# A nanobody against a cyclic nucleotide-binding protein, side chain by side chain

The starting design is a nanobody that rests against the strands and loops of its target, a cyclic nucleotide-binding domain-containing protein from Chloroflexota, and reaches over to a helix.

Target sequence: MIDSIFPLRESELFSGLSSGDLSSIANMCVDSRVGEGAMLFAQGHNAAWLYIVTDGLIALQTSMRAPHAGQPRSTTVALCGRGEIVGWSAMMEPFRYVLSASAWHDCRLIAIDASLLRRSLDSNPLIGFVVMQSLFQVMSRRAHQVTEALVKERQATAARMRTNTDW

Starting nanobody: EVQLQASGGGLVQPGGSLRLSCAASGITIRGLYMSWYRQAPGKQREVVATISNNDYIYYQDSVEGRFTISRDMAKNTVYLQMNSLKPEDTAVYFCNAVDQRGGFSEYWGQGTQVTVSS

Here is the predicted structure of the unmutated complex.
Amino acid sequence: MIDSIFPLRESELFSGLSSGDLSSIANMCVDSRVGEGAMLFAQGHNAAWLYIVTDGLIALQTSMRAPHAGQPRSTTVALCGRGEIVGWSAMMEPFRYVLSASAWHDCRLIAIDASLLRRSLDSNPLIGFVVMQSLFQVMSRRAHQVTEALVKERQATAARMRTNTDW
Amino acid sequence: EVQLQASGGGLVQPGGSLRLSCAASGITIRGLYMSWYRQAPGKQREVVATISNNDYIYYQDSVEGRFTISRDMAKNTVYLQMNSLKPEDTAVYFCNAVDQRGGFSEYWGQGTQVTVSS
């Protein structure tokens, strides 16, 4: 349980909700911290928590495999700061993180119990619609960022192969 | 070519003030994350302050209340006002820019030395 609803009201996910609704959501939240360079969650792991960044910056990263190299490469796809959501995968099957999250700077976050949030939204369709619209916007932005990162990595890999090897 | 030109370092007594500047060329700082990092001898580079693409400001705990990051869009420049300087602030200070409006890109400037000693 967190002491203030202001971080929820400021967030991109809950800014359209009433004070009463935000107080109910606050009951399923806890404060969290992650130090610079430390991982908040890993790609492919079970996604039980949705996070709001309240201070600092989170880097979202993915492994991308280079052809012929055999080793995956970690690519940063976005920075997320105050008011932004990380870990949307906790809200959608299969409930596994599709990106890694690590602290680009020291971070303070609100961690939201995703199973409680999902049940709360299911039981209140008006709030559920508002929150799911906002979640869709987050997911859309994330998909665009991942697509841009993929294109950039493919271009870099193609250039490297032309200069280093000819087969 | 994107360049970040950091300046304004120097020698100062404890309690003194300095203002660092980071002038950007080849890119407009509007919409970028702009950060100041520092590296003391034998230590890892650490973030000191960041102004985000939408003007939220982050400070390392040890400098909050003493340092102020700001930017001037007309001069395409980011500043770090450092007040109440302490010997522990002695480091090379670096400017950093992140652009994520078309894929993730990161740029670094060369450092400027800040020395705080009696």

Residues are numbered sequentially along each chain, without an antibody numbering scheme. In CDR1, Tyr33 lies against target Leu57 and Leu79. In CDR2, Tyr56 meets target Arg82, while Tyr58 covers target Asp55, Gly56 and Leu57. CDR3 spans the surface from target Leu79 to target Lys152, and framework residues touch target Trp104 and His105.

All structures and effects here come from computation, and none has been measured in an experiment. Each trial mutates the baseline, meaning the best nanobody so far, and is compared with it.

## The loops around target Leu57 and Leu79

What happens when Tyr33 to Trp is combined with Val98 to Pro?

Result: The variant ranks far lower, with no reliable pose, and the baseline stays. Besides covering the two target leucines, Tyr33 hydrogen-bonds to the backbone of target Leu79. Val98 only grazes target Leu79 and Trp104. Tryptophan lacks the tyrosine hydroxyl and proline could distort the base of CDR3, so either may be responsible.

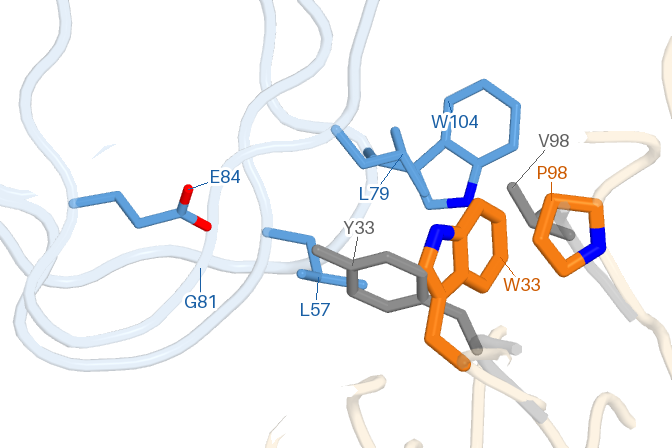
Tyr33 to Trp and Val98 to Pro laid onto the earlier pose near target Leu57, Leu79 and Trp104, with old side chains gray, new ones orange and target residues blue. Each close-up shows one of several predicted models, with close polar atoms joined by dashes; a bond that most other predictions lack is treated as absent in the text.

How does Tyr58 to Trp fare?

Result: Predicted binding is essentially unchanged, and Tyr58 is retained. Tryptophan still covers target Asp55 and Gly56, but trades target Leu57 and a hydrogen bond to the target Arg82 backbone for contact with target His105. Binder Tyr56 also gains a hydrogen bond to target Asp55. The gains and losses appear to cancel.

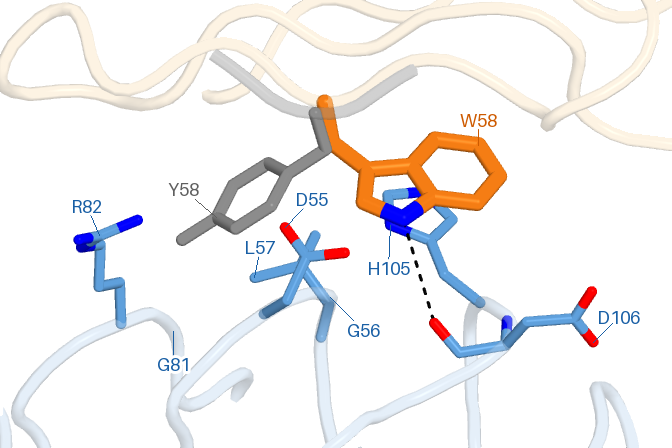
Tyr58 to Trp beside target Asp55, Gly56, Leu57 and His105.

What do Phe104 to Tyr and Ser105 to Thr do together?

Result: The modelled interface improves, and this becomes the baseline. Phe104 touches target Thr76, Leu79 and Trp104, with a backbone hydrogen bond to target Lys152. Tyr104 gives up those last two partners and lies along the target strand through Thr76, Val77, Ala78 and Leu79. Thr105 preserves serine's hydrogen bond to target Lys152. Fuller coverage of the strand may explain the gain, though neither mutation is tested alone.

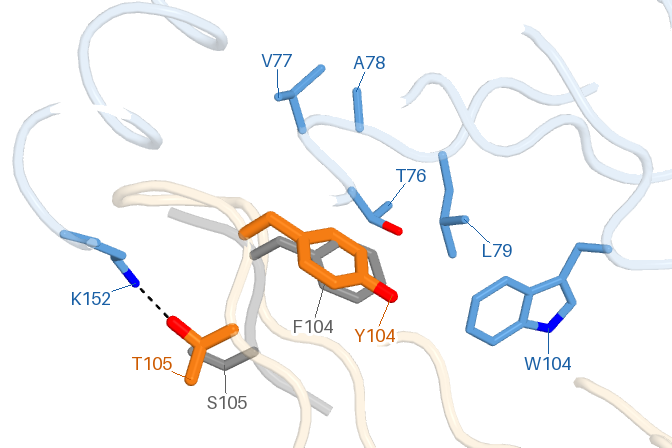
Phe104 to Tyr and Ser105 to Thr with target Thr76 to Leu79, Trp104 and Lys152.

What about Gln100 to Val with Glu106 to Phe?

Result: Predicted binding is sharply reduced, no dependable pose emerges, and both are dropped. Gln100 rests against target Leu79 and hydrogen-bonds to its backbone, a bond that a valine side chain cannot make. Glu106 hardly reaches target Trp104. The lost bond is a plausible cause, but this pair cannot establish it.

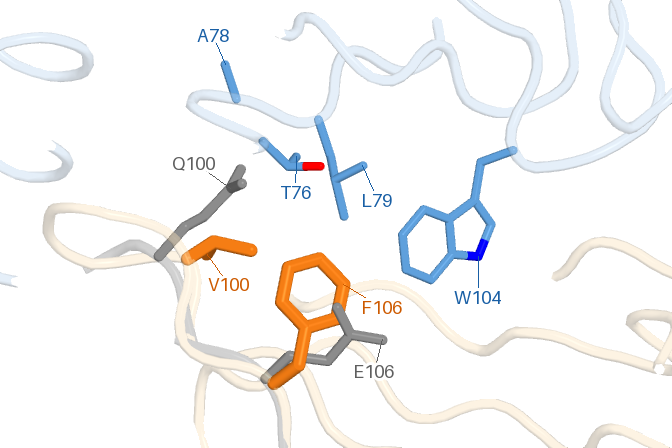
Gln100 to Val and Glu106 to Phe near target Thr76, Ala78, Leu79 and Trp104.

How does the interface respond to Tyr58 to Asn?

Result: It deteriorates badly in the model, leaving the pose uncertain, so Tyr58 stays. In this baseline the ring lies across target Gly56, Leu57 and His105. Since tryptophan is tolerated and the small, polar asparagine is not, this patch seems to need a broad aromatic face.

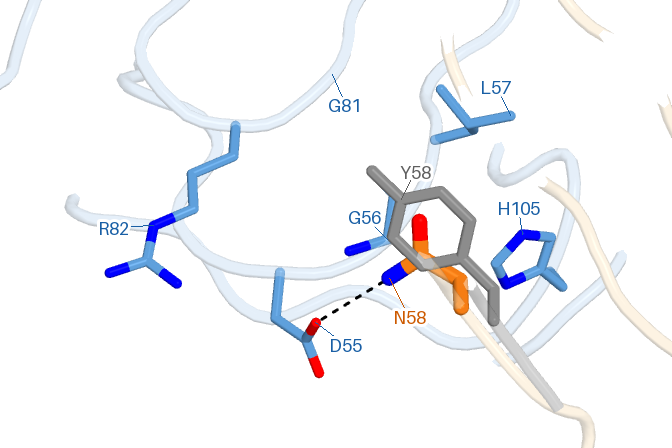
Tyr58 to Asn near target Gly56, Leu57 and His105.

What follows from Arg30 to Asp plus Tyr104 to Val?

Result: This variant is predicted to bind much worse, cannot be placed with confidence, and is discarded. Arg30 has no lasting target contact, whereas Tyr104 covers target Thr76 through Leu79. Valine is probably too short to span that stretch, although the charge reversal at binder position 30 could also matter.

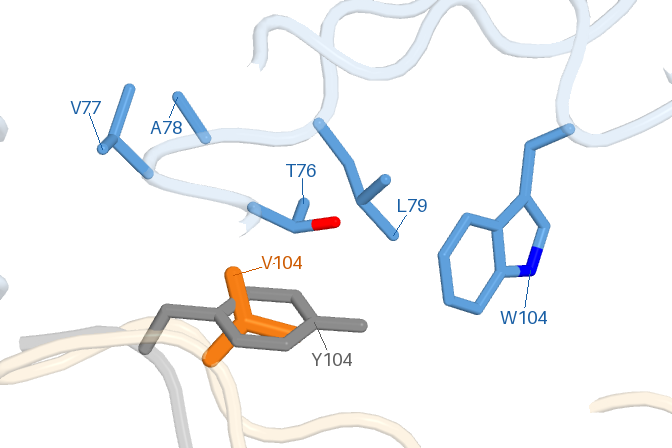
Tyr104 to Val beside target Thr76, Val77, Ala78 and Leu79.

## The target helix and the Arg82 loop

What does Gly102 to Tyr do in CDR3?

Result: The mutation is predicted to be harmless but no real help, and it is not adopted. Glycine and tyrosine alike only brush target Glu148 and Lys152, so the added ring finds little to rest on.

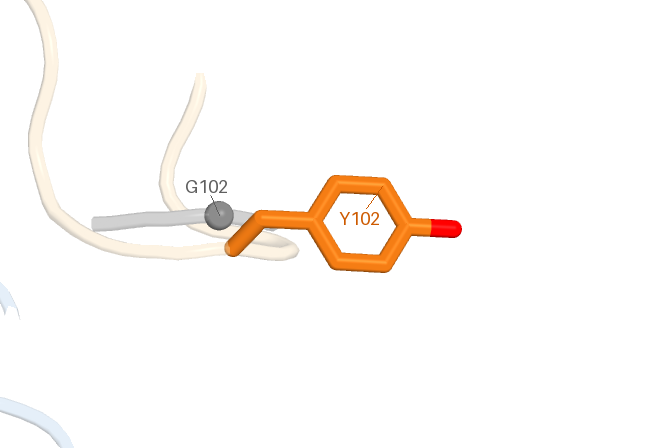
Gly102 to Tyr, with no target residue close enough to draw.

How do Tyr56 to Asp and Tyr59 to Phe perform in CDR2?

Result: The pair ranks higher and is carried forward. Where Tyr56 lay against target Arg82, Asp56 forms a salt bridge with it. Binder position 59 scarcely touches target His105 with either ring. Pairing opposite charges is the likelier source of the gain, though the two mutations are not separated.

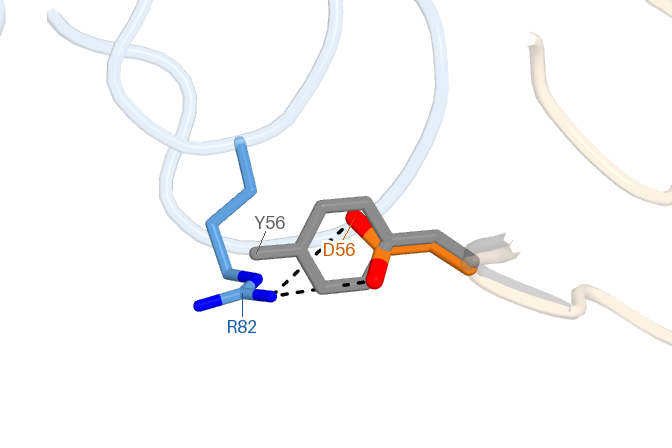
Tyr56 to Asp next to target Arg82.

And Gly102 to Tyr on this new baseline?

Result: Predicted binding is again about the same, and glycine remains. As before, neither residue makes more than glancing contact with target Glu148 and Lys152.

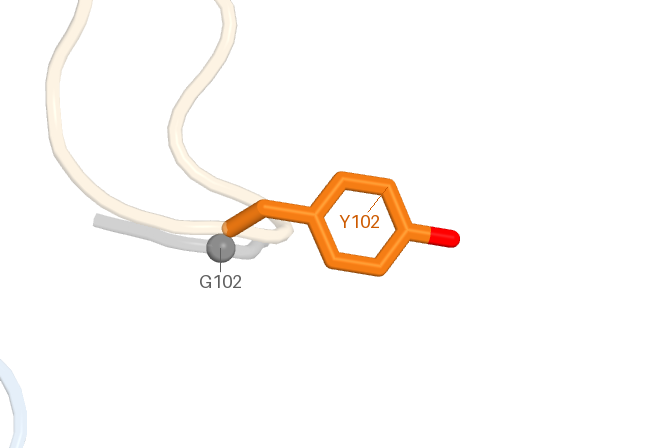
Gly102 to Tyr, with no target residue within drawing range.

## The contacts from target Leu79 to Arg82

What comes of Ser35 to Tyr together with Asp56 to Tyr?

Result: The modelled interface deteriorates severely, with no trustworthy pose, and the baseline holds. Ser35 only skims target Trp104, while replacing Asp56 removes the salt bridge to target Arg82. Earlier designs bind in the model with Tyr56, which suggests that crowding by Tyr35 contributes to a drop this large.

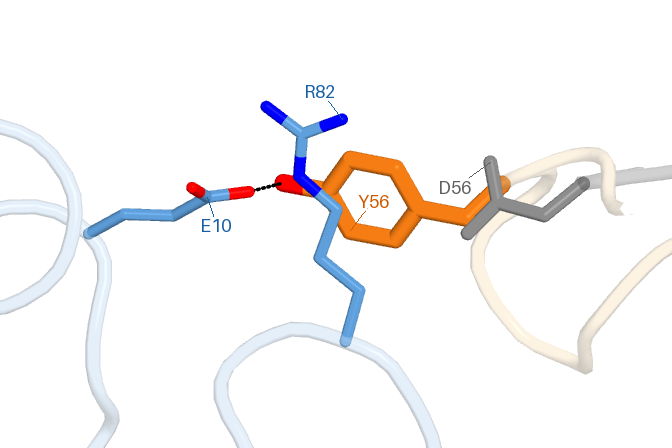
Asp56 to Tyr with target Glu10 and Arg82.

What if Asp56 to Tyr is paired with Gln100 to Arg?

Result: The combination is predicted to be very harmful, yields no convincing pose, and is set aside. It gives up the salt bridge to target Arg82 and replaces the glutamine that hydrogen-bonds to target Leu79. A long, charged arginine may fit poorly against that leucine. Both replacements of Gln100 accompany large losses, but each has a partner mutation.

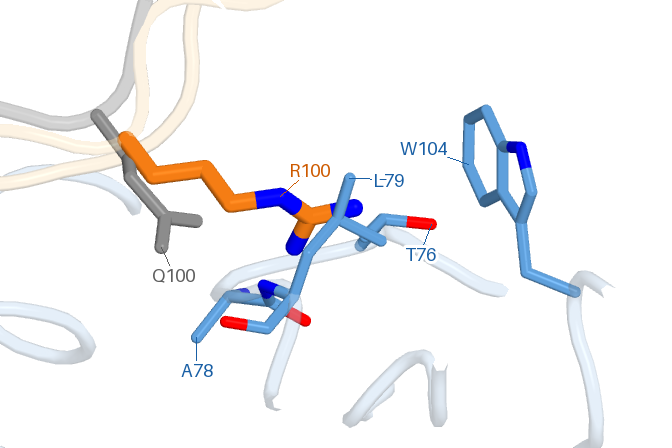
Gln100 to Arg laid onto the earlier pose near target Thr76, Ala78, Leu79 and Trp104.

Where do Tyr58 to Ser and Gly103 to Lys lead?

Result: The design ranks far lower and has no well-defined pose, so neither is kept. Serine removes the ring covering target Gly56, Leu57 and His105, echoing the asparagine trial. The backbone of Gly103 hydrogen-bonds to target Lys152, and a lysine here might add charge repulsion or alter the loop's shape.

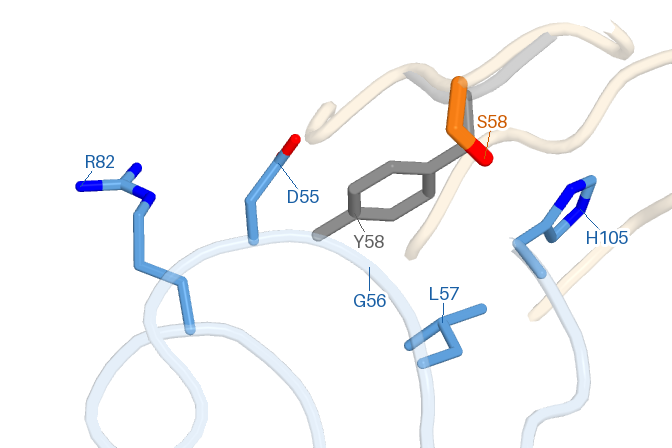
Tyr58 to Ser laid onto the earlier pose near target Gly56, Leu57 and His105.

What is the effect of Ser35 to Leu?

Result: Predicted binding is improved, and Leu35 joins the baseline. Serine barely reaches target Trp104, but leucine packs against target Leu79, probably filling hydrophobic space that tyrosine may be too large for. Its neighbours adjust too. Tyr33 gains a hydrogen bond to target Glu84, and Tyr37 gains one to target Trp104. Tyr58 shifts from target Leu57 to target Asp55, and Tyr104 loses touch with target Leu79.

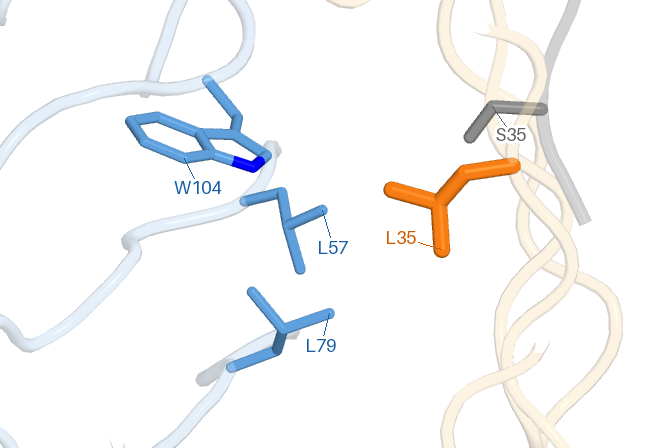
Ser35 to Leu among target Leu57, Leu79 and Trp104.

## CDR3 along the target helix

How does Ser52 to Thr fare alongside Gly102 to Tyr?

Result: The variant is predicted to bind better and becomes the baseline. Binder position 52 makes no steady target contact before or after. Gly102 has a backbone hydrogen bond to target His144 in the preceding design, and Tyr102 instead packs against that histidine. Tyr58 gains a hydrogen bond to target Asp55, and Thr105 gains one to target Glu148. Since Tyr102 was neutral twice, the gain may depend on Thr52, on a loop position that follows from Leu35, or on both.

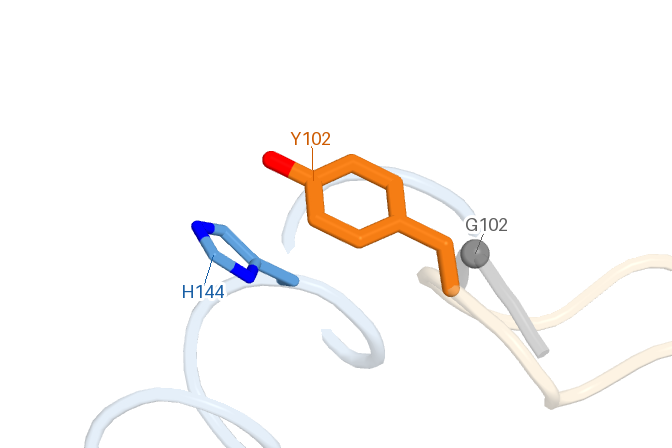
Gly102 to Tyr beside target His144.

What does Glu106 to Phe do on its own?

Result: The design ranks lower, so Glu106 stays. Glutamate only grazes target Thr76 and Lys152, whereas phenylalanine packs on that lysine. Leu35 gains contact with target Trp104, and Gln60 with target Glu36. However, Tyr37 loses its hydrogen bond to target Trp104, and Val47 leaves target His105. Those framework losses, perhaps with the missing negative charge near the lysine, seem to outweigh the new contacts.

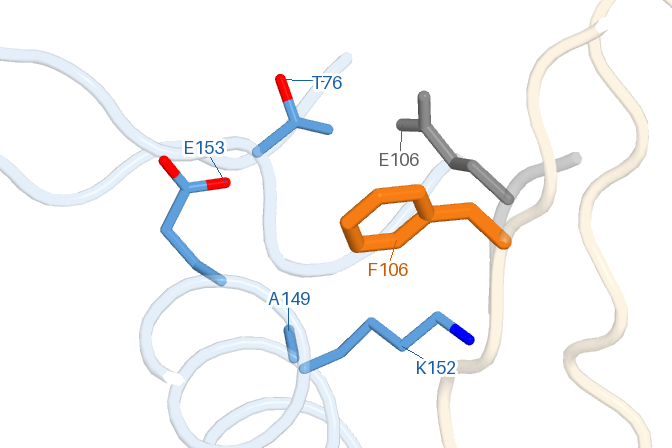
Glu106 to Phe near target Thr76, Ala149, Lys152 and Glu153.

## What this target wants from a binder

The best design overall carries Ser35 to Leu, Ser52 to Thr, Tyr56 to Asp, Tyr59 to Phe, Gly102 to Tyr, Phe104 to Tyr and Ser105 to Thr. It ranks far higher than the start, and its interface is predicted with confidence.

Final nanobody: EVQLQASGGGLVQPGGSLRLSCAASGITIRGLYMLWYRQAPGKQREVVATITNNDDIYFQDSVEGRFTISRDMAKNTVYLQMNSLKPEDTAVYFCNAVDQRYGYTEYWGQGTQVTVSS

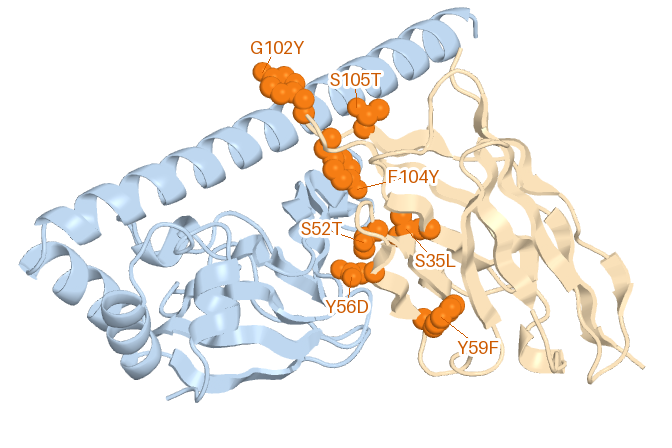
The whole final complex, with the target pale blue, the binder pale orange and side chains that differ from the start as orange spheres.

The predictions favor hydrophobic cover around target Leu79, supplied by Tyr33, Leu35 and Val98, with Gln100 bonding to the target backbone. They also favor an aromatic ring at binder position 58, over target Gly56 and His105, and another at binder position 104, along target Thr76 to Ala78. Framework Tyr37 and Val47, with Thr50 of CDR2, hold target Trp104 and His105.

Around this core, the best model pairs acidic Asp56 with target Arg82, the Thr105 hydroxyl with target Glu148, and the Tyr102 ring with target His144. Each of these arrives with a second mutation, so its individual worth is less certain.

The clearest things to avoid are a small polar residue at binder position 58 and phenylalanine at 106. Paired trials also caution against tyrosine at 35, valine at 104, and replacing Tyr33, Val98, Gln100 or Gly103. An added ring is no guarantee of better predicted binding: it seems to help only where it finds a surface and leaves the other anchors in place.